An aspartate, set where a strip of glutamates met a patch of leucines, was the most distinctive residue of this largely helical site on the flagellar protein FliT from an unclassified Clostridium.

Target sequence: MISLRQQLEEYESTIVDLIEGVKENQELSDLLLRKKNNLLKEIKEAKYDEEEIRRNLDELNIPAIENELELTIKKEMVKIKKKIENIRTAKLARRNYKSLQQEKFVLFRGKA

Starting antibody Fv: VH: DVQLQESGPSLVKPSQTLSLTCSVTGDSLLNNRWSWIRKFPGNRLEYMGYVRGGGNASYNPSLKSRISITRDTSKNQYYLDLNSVTTEDTATYYCANRSLGYWGQGTLVTVSA VL: DIVLTQSPATLSVTPGNSVSLSCRASQSIGYDLHWYQQKSHESPRLLIKYAFAPQSGIPSRFSGSGSGTDFTLSINSVETEDFGMYFCQQSDSYPYTFGGGTKLEIK

A model of the two together, with the target as the first chain:
């Protein structure tokens, strides 16, 4: 049986890898985003004690790395939008581009 | 870029404590978790454990009664202490970041009477 | 602990030919498998992360595939600089574990 701590450590590890992945590899980023969201869903559905969750979030510094991921995604989206704009002004516009998004432990960080 | 460098004694007597330092440049210890790995003669690799920037550590259960991994964020260094060593602890010891994408050069520690 | 079994133990190849190295896990680990190269007197070098994603700076002749329990590292058109040890490592379950390695040597 996987404990809350083990699930949160895997969640934290996935976010750290995702921060690097969004800069380097779209296929890996897609995989890690799905993994992150599945881990979050599993933890929420397990209905662990909220105080235990908060303690582990603080010990693992998860709110901070979630914020770092969000900022990293926003930066990469700006770069992608600029590339698309340059293509439109120089060549025909492209309609196919992907959006990177994350879910957060909003419930777990509501008091921060 | 991130660089890691191991330092410490190359020879330790049985029953003593093996103590190693990893010096990190190019990143803050607060931003990552920091690992120790060792390679035995015969090319077998063992993940020993890690420490986080906040000080929390996790250890391989096979070592948990003998191992301690700590850090000093002001020096940007982290440490391995392995107690009660035997000749079976002879290995090359590496420090590495969380993803194991950045490794130190490794330091051979021989445990011999 | 999750056991990773690498095969073959030694693989001899003539430069220019292609090879595949196998890593098999004792239970499903999803995509949480990573490949490393270690040349004599060097530290391990991360090649492929998460079964398929090349690390930055790795030559394109290296590629990875597989999921679950069976994983493959492929090297297309092997070069003389590629000889050495190759290790797989899993990050699905703690403690992380490594395979026993495959020695790639030049025929």
């Amino acid at each position: 049986m996987i404990s809350l701590r083990q699930q949160l450590e895997e969640y934290e590890s996935t976010i750290v890898d995702l921060i690097e992945g969004v800069k380097e590899n779209q296929e890996l980023s897609d995989l890690l985003l799905r993994k992150k969201n599945n881990l979050l869903k599993e933890i929420k559905e397990a209905k662990y004690d909220e105080e235990e969750i908060r303690r582990n979030l603080d010990e693992l510094n998860i709110p901070a790395i979630e914020n770092e991921l969000e900022l990293t995604i926003k930066k990469e989206m700006v770069k992608i939008k600029k590339k698309i704009e340059n293509i439109r002004t120089a060549k025909l516009a492209r309609r196919n581009y992907k959006s990177l998004q994350q879910e957060k432990f909003v419930l777990f960080r509501g008091k921060a | 870029d991130v660089q890691l460098q191991e330092s410490g004694p190359s020879l330790v007597k049985p029953s003593q404590t093996l103590s190693l330092t990893c010096s990190v440049t190019g990143d803050s210890l607060l931003n990552n978790r920091w690992s120790w790995i060792r390679k035995f003669p015969g090319n077998r690799l063992e993940y020993m454990g890690y420490v986080r920037g906040g000080g929390n550590a996790s250890y391989n259960p096979s070592l948990k009664s003998r191992i301690s991994i700590t850090r000093d964020t002001s020096k940007n260094q982290y440490y391995l202490d392995l107690n009660s060593v035997t000749t079976e602890d002879t290995a090359t010891y590496y420090c590495a970041n969380r993803s194991l994408g950045y490794w130190g050069q490794g330091t051979l520690v021989t445990v011999s009477a | 602990d999750i056991v990773l079994t690498q095969s073959p133990a030694t693989l001899s190849v003539t430069p220019g030919n292609s090879v595949s190295l196998s890593c098999r896990a004792s239970q499903s680990i999803g995509y949480d498998l990573h490949w490393y190269q270690q040349k004599s007197h060097e530290s391990p070098r991360l090649l492929i992360k998460y079964a398929f994603a090349p690390q930055s700076g790795i030559p394109s002749r290296f590629s990875g595939s597989g999921s679950g329990t069976d994983f493959t590292l492929s090297i297309n058109s092997v070069e003389t600089e590629d000889f050495g040890m190759y290790f797989c490592q899993q990050s699905d379950s703690y403690p992380y574990t490594f395979g026993g390695g495959t020695k790639l040597e030049i025929k």

All structures and effects on binding were computed, not measured. Binder residues carry H: (heavy) or L: (light), target residues have no prefix, and numbering is sequential along each chain.

At the start, H:R33 and H:R52 formed salt bridges with E12, H:R98 with D17, L:D32 with K35 and L:K49 with E24. Light-chain aromatics covered the target leucines L28, L31 and L32.

## Mutant 1

H:R98M/L:Y50G/L:S56N was predicted to be very harmful relative to the starting design, which remained the current lead. No reliable pose emerged. H:R98 in CDR-H3 and L:Y50 in CDR-L2 had both held D17, and neither methionine nor glycine could supply their charged or hydrogen-bonding side chains.

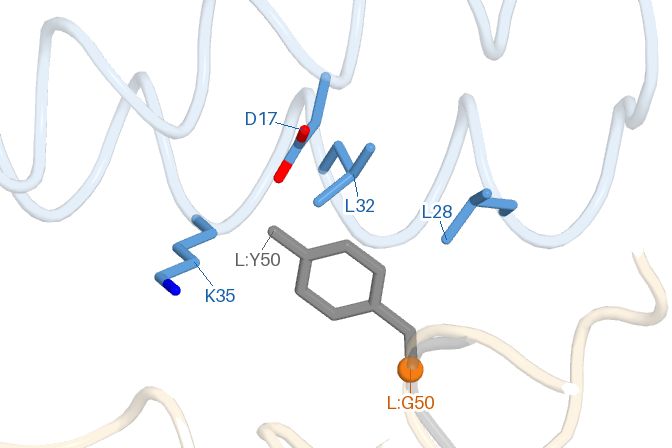
L:Y50G laid onto the earlier pose, with the old side chain gray, the new residue orange and target D17, L28, L32 and K35 blue. Dashes in these pictures mark polar contacts in a single prediction; a bond that most other predictions lack is treated as absent in the text.

## Mutant 2

With H:R98N/L:Y31K/L:Y50H, the modelled interface deteriorated sharply, leaving the pose uncertain. Polar replacements probably could not make up for the lost charge at D17 and the reduced aromatic cover over the leucines.

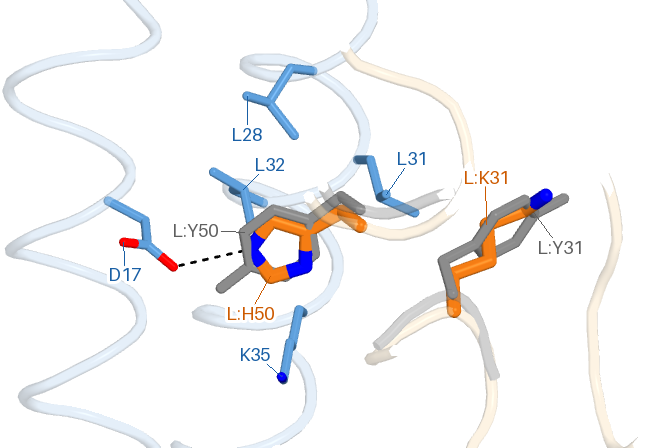
L:Y50H and L:Y31K with target D17, L28, L31, L32 and K35.

## Mutant 3

H:S99Y/L:Y31F/L:S91V was predicted to be harmful. Where serine had only grazed D17, H:Y99 lay against V16 and D17, but neighbouring H:R98 lost its hydrogen bond to S13, perhaps through crowding. L:F31 still touched L31, while L:V91 had no lasting partner.

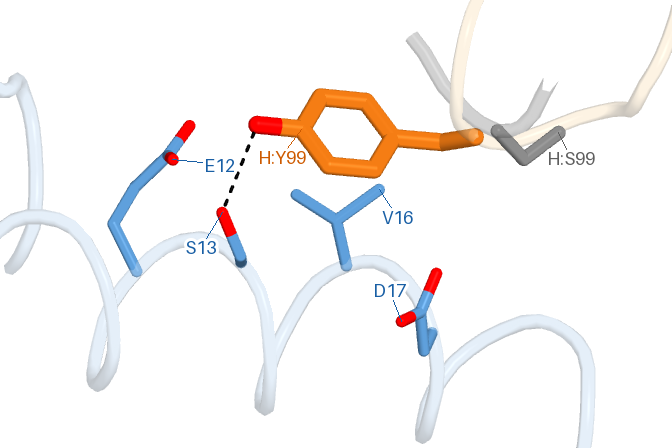
H:S99Y with target E12, S13, V16 and D17.

## Mutant 4

The modelled interface deteriorated with H:R33F/H:R52S/H:N56S. Both salt bridges to E12 disappeared. H:F33 rested against E9 and E12, and H:S56 hydrogen-bonded to R5 and E9, apparently too little compensation for leaving a carboxylate without its polar partners.

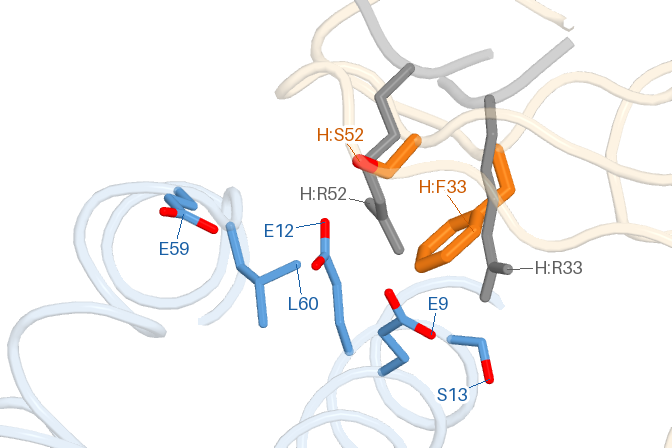
H:R33F and H:R52S with target E9, E12, S13, E59 and L60.

## Mutant 5

H:N56R/L:A53L was predicted to do great harm, and the binder could not be placed reliably. Arginine may have been repelled by R5, which H:N56 had brushed, or leucine may have overfilled the space where L:A53 met L28.

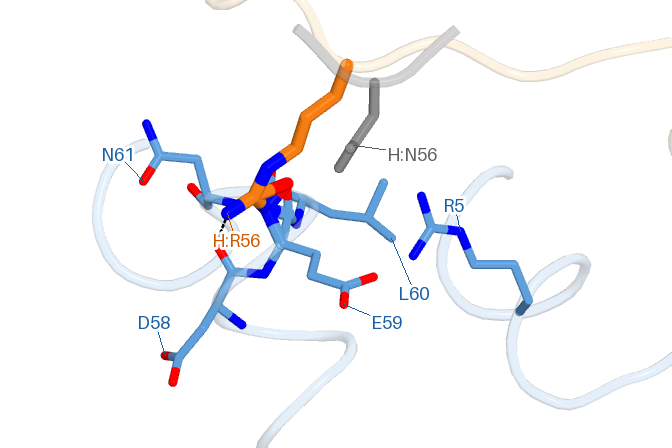
H:N56R with target R5, D58, E59, L60 and N61.

## Mutant 6

After H:Y50H/L:F52V, the modelled interface deteriorated severely, with no dependable pose. H:Y50 had hydrogen-bonded to E9, and L:F52 had spanned E27, L28 and L31. The shorter replacements plausibly fell short of those partners.

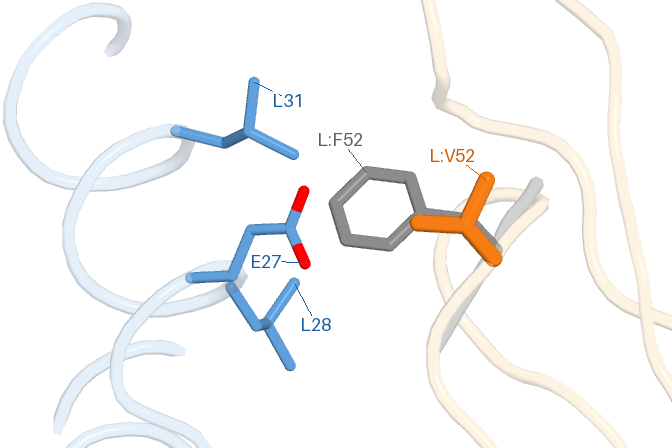
L:F52V with target E27, L28 and L31.

## Mutant 7

H:R33Q/H:S58N/L:Y31H was predicted to be helpful and became the current lead. In CDR-H1, H:Q33 traded a salt bridge with E12 for hydrogen bonds to E12 and S13. H:N58 bonded to E9 from a previously idle position, and L:H31 kept the contact with L31. H:S99 also gained a bond to E20, while H:R98 lost its bond to S13. Neutral amides seemed to suit the acidic strip, though no single edit could be credited.

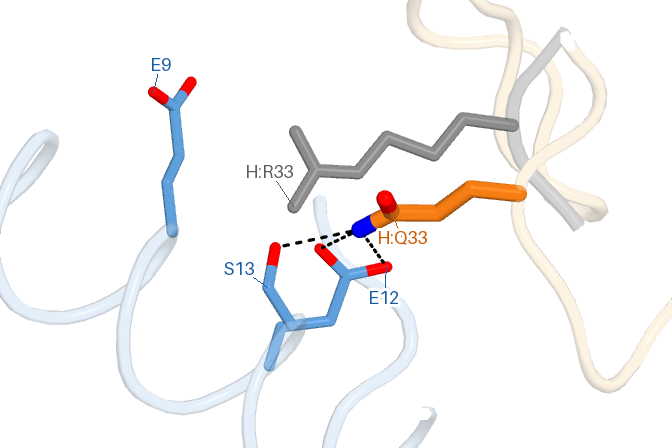
H:R33Q with target E9, E12 and S13.

## Mutant 8

Against the new lead, H:L30P/H:N56I/L:Y50E was predicted to be very harmful. The pose was unresolved, but glutamate would have put negative charge beside D17 and removed the ring covering L28 and L32. Isoleucine also could not keep the hydrogen bond from H:N56 to R5.

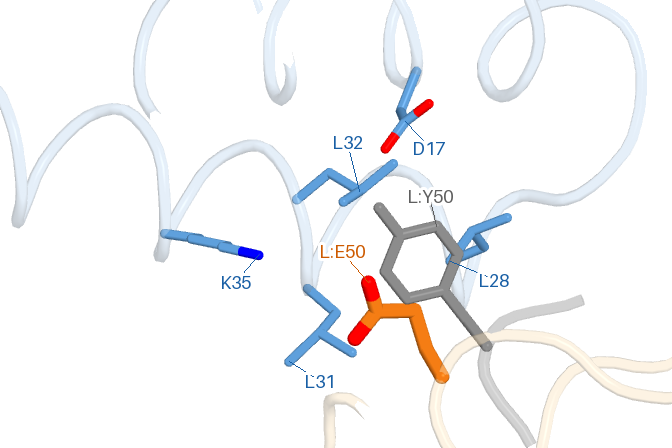
L:Y50E with target D17, L28, L31, L32 and K35.

## Mutant 9

H:R98A/L:F52W made the modelled interface deteriorate steeply and gave no trustworthy pose. Alanine could not pair with D17, and tryptophan may have been too bulky for the place L:F52 had occupied on the leucines.

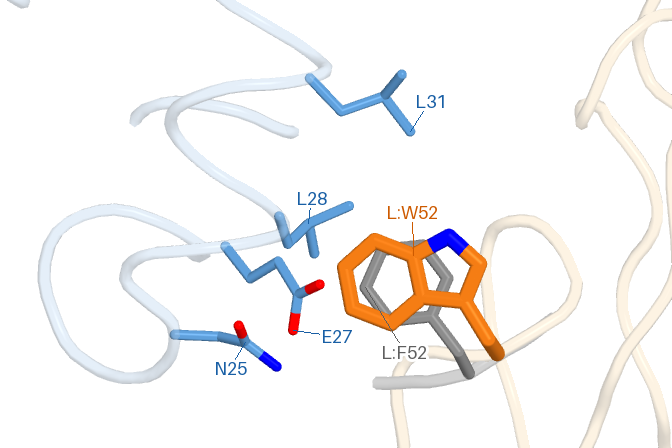
L:F52W with target N25, E27, L28 and L31.

## Mutant 10

H:N31Q/H:N56S/L:H31M was predicted to be harmful. H:Q31 loosened the contact with E68, H:S56 bonded to the E59 backbone instead of R5, and L:M31 stayed against L31. These modest changes did not clearly explain the result.

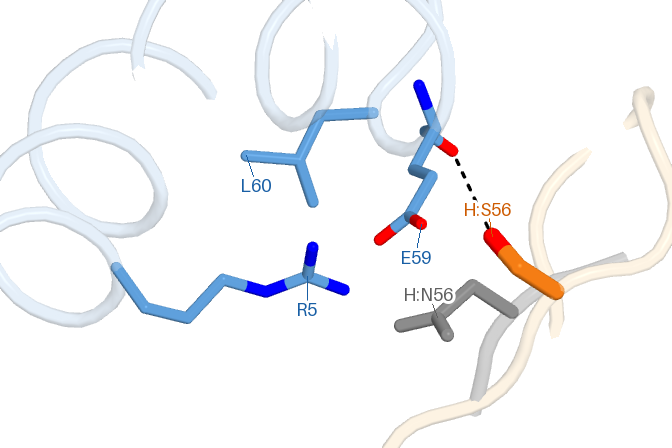
H:N56S with target R5, E59 and L60.

## Mutant 11

The modelled interface deteriorated greatly with H:N58L/H:R98W/L:F52E, and no pose was convincing. Hydrophobic residues replaced the polar partners of E9 and D17, while an acid replaced the ring beside E27 and the leucines, probably mismatching both regions.

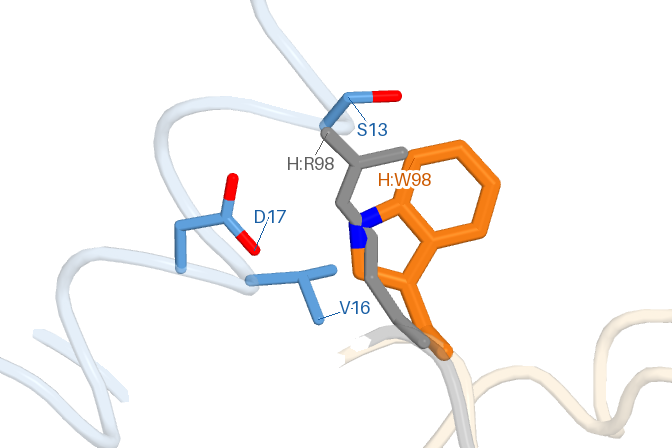
H:R98W laid onto the earlier pose, with target S13, V16 and D17.

## Mutant 12

H:N58P/L:A53P/L:Q55E was predicted to be strongly harmful. H:P58 gave up the hydrogen bond to E9, L:P53 left L28, and L:H31 came off L31. The prolines may have distorted their loops, and L:E55 brought a like charge near E24.

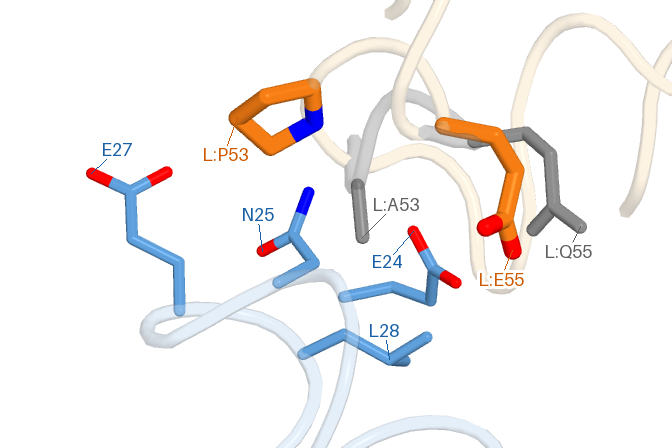
L:A53P and L:Q55E with target E24, N25, E27 and L28, the old binder laid onto the new pose.

## Mutant 13

With H:N31P/L:S56A, the modelled interface deteriorated. H:P31 sat against V16, I19 and E20, whereas asparagine had touched E68. H:R98 switched its salt bridge from D17 to E12, H:Q33 lost its bond to S13, and L:D92 approached the like-charged E10. This rearrangement seemed the likelier cause, since neither L:S56 nor L:A56 held the target.

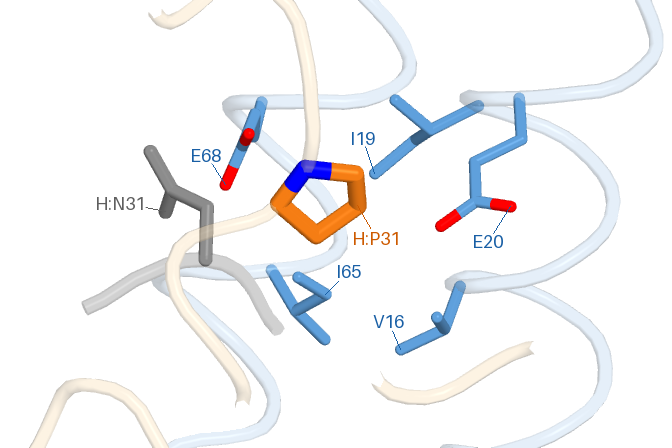
H:N31P with target V16, I19, E20, I65 and E68.

## Mutant 14

H:R98H/L:Y50I/L:Q55K was predicted to be very harmful. H:H98 still touched S13 and V16, and L:I50 met L28 and L31, but both had let go of D17. The bridge from L:D32 to K35 also broke. New salt bridges from L:K55 to E20 and E24 apparently could not offset these losses.

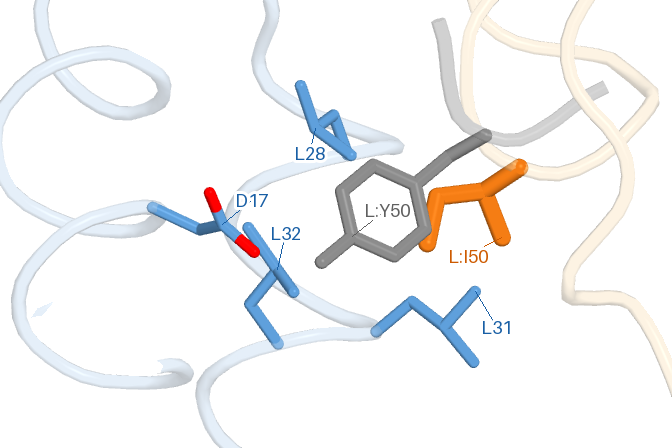
L:Y50I with target D17, L28, L31 and L32.

## Mutant 15

The modelled interface improved with H:N31Y/H:G53S/H:N58H, which became the current lead. Where glycine had made no lasting contact, H:S53 in CDR-H2 hydrogen-bonded to E12 through both backbone and side chain, and also to the L60 backbone. H:Y31 kept the contact with E68, while H:H58 only skimmed E9. The small hydroxyl offered the most plausible explanation, but was not tested alone.

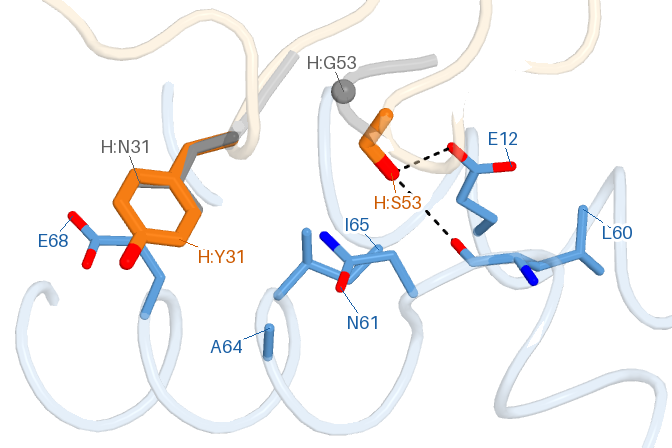
H:N31Y and H:G53S with target E12, L60, N61, A64, I65 and E68.

## Mutant 16

H:R52G/H:G54A/L:P54L was predicted to be harmless but brought no clear gain, so the current lead stayed. Removing H:R52 cost salt bridges to E9 and E12 and a hydrogen bond to S13, and L:L54 lost a backbone bond to N25. The pose shifted, perhaps compensating: H:Q33 engaged E9, H:A54 met E59 and H:Y31 moved from E68 to N61.

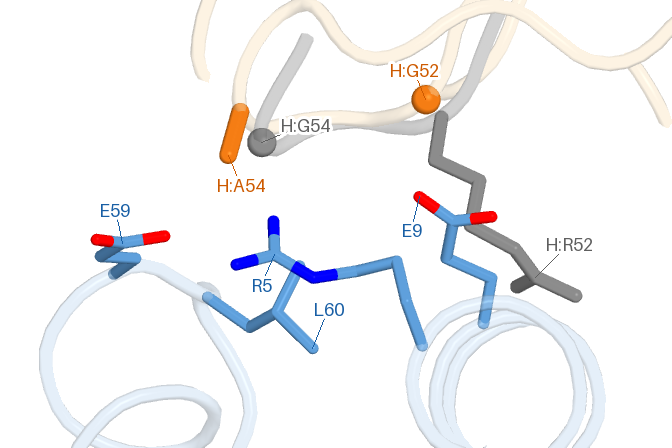
H:R52G and H:G54A with target R5, E9, E59 and L60, the old binder laid onto the new pose.

## Mutant 17

H:R52G/H:S99Q was predicted to be helpful and was carried forward. The arginine's salt bridges again vanished and the pose shifted, with H:Q33 bonding to the E9 backbone and H:Y50 to its side chain. Serine had scarcely reached D17, but H:Q99 lay along V16 and D17 and hydrogen-bonded to S13, a bond the tyrosine of mutant 3 had not made. Comparison with mutant 16 pointed to glutamine, although its benefit may have depended on the shift.

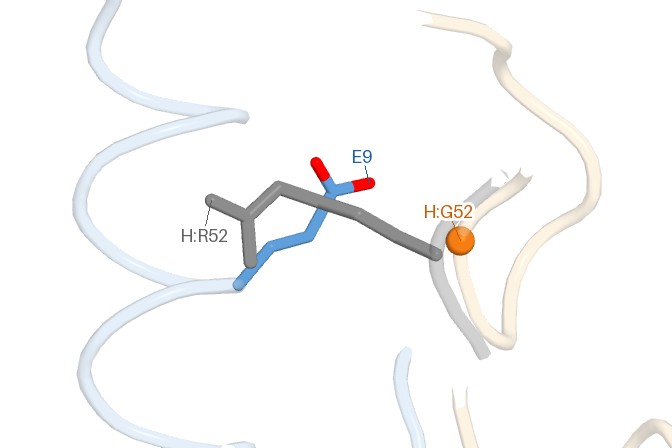
H:R52G with target E9, the old binder laid onto the new pose.

## The final design

Mutant 17 was the best overall, with a confidently modelled interface far improved over the start. It carried H:N31Y/H:R33Q/H:R52G/H:G53S/H:S58H/H:S99Q/L:Y31H.

Final sequence: VH: DVQLQESGPSLVKPSQTLSLTCSVTGDSLLYNQWSWIRKFPGNRLEYMGYVGSGGNAHYNPSLKSRISITRDTSKNQYYLDLNSVTTEDTATYYCANRQLGYWGQGTLVTVSA VL: DIVLTQSPATLSVTPGNSVSLSCRASQSIGHDLHWYQQKSHESPRLLIKYAFAPQSGIPSRFSGSGSGTDFTLSINSVETEDFGMYFCQQSDSYPYTFGGGTKLEIK

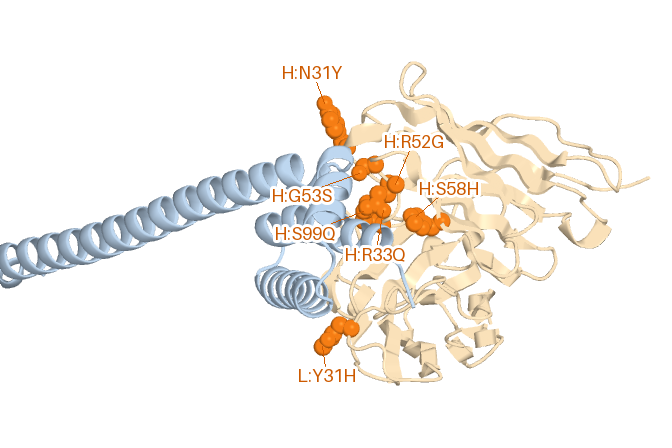
The final complex, with the target pale blue, the binder pale orange and side chains that differ from the start as orange spheres.

On the light chain, the predictions favored rings over the leucines: L:H31, L:F52 and L:Y50, which also hydrogen-bonded to D17. Small L:A53 fitted against L28, and L:D32 and L:K49 supplied opposite charges for K35 and E24.

On the heavy chain, they favored hydrogen-bonding side chains along the acidic helix: H:Q33, H:Y50 and H:H58 at E9, H:S53 at E12, and H:Q99 at S13. Two arginines were dispensable in that setting, while H:R98 stayed and ended up paired with E10.

The predictions disfavored mutants that replaced H:R98, L:Y50 or L:F52, enlarged L:A53, introduced loop prolines or added acids to CDR-L2. These edits always came with others, so their individual costs remained uncertain. Overall, the favored binder kept its aromatic cover on the leucines and met the acids with well-placed polar groups, without needing extra positive charge.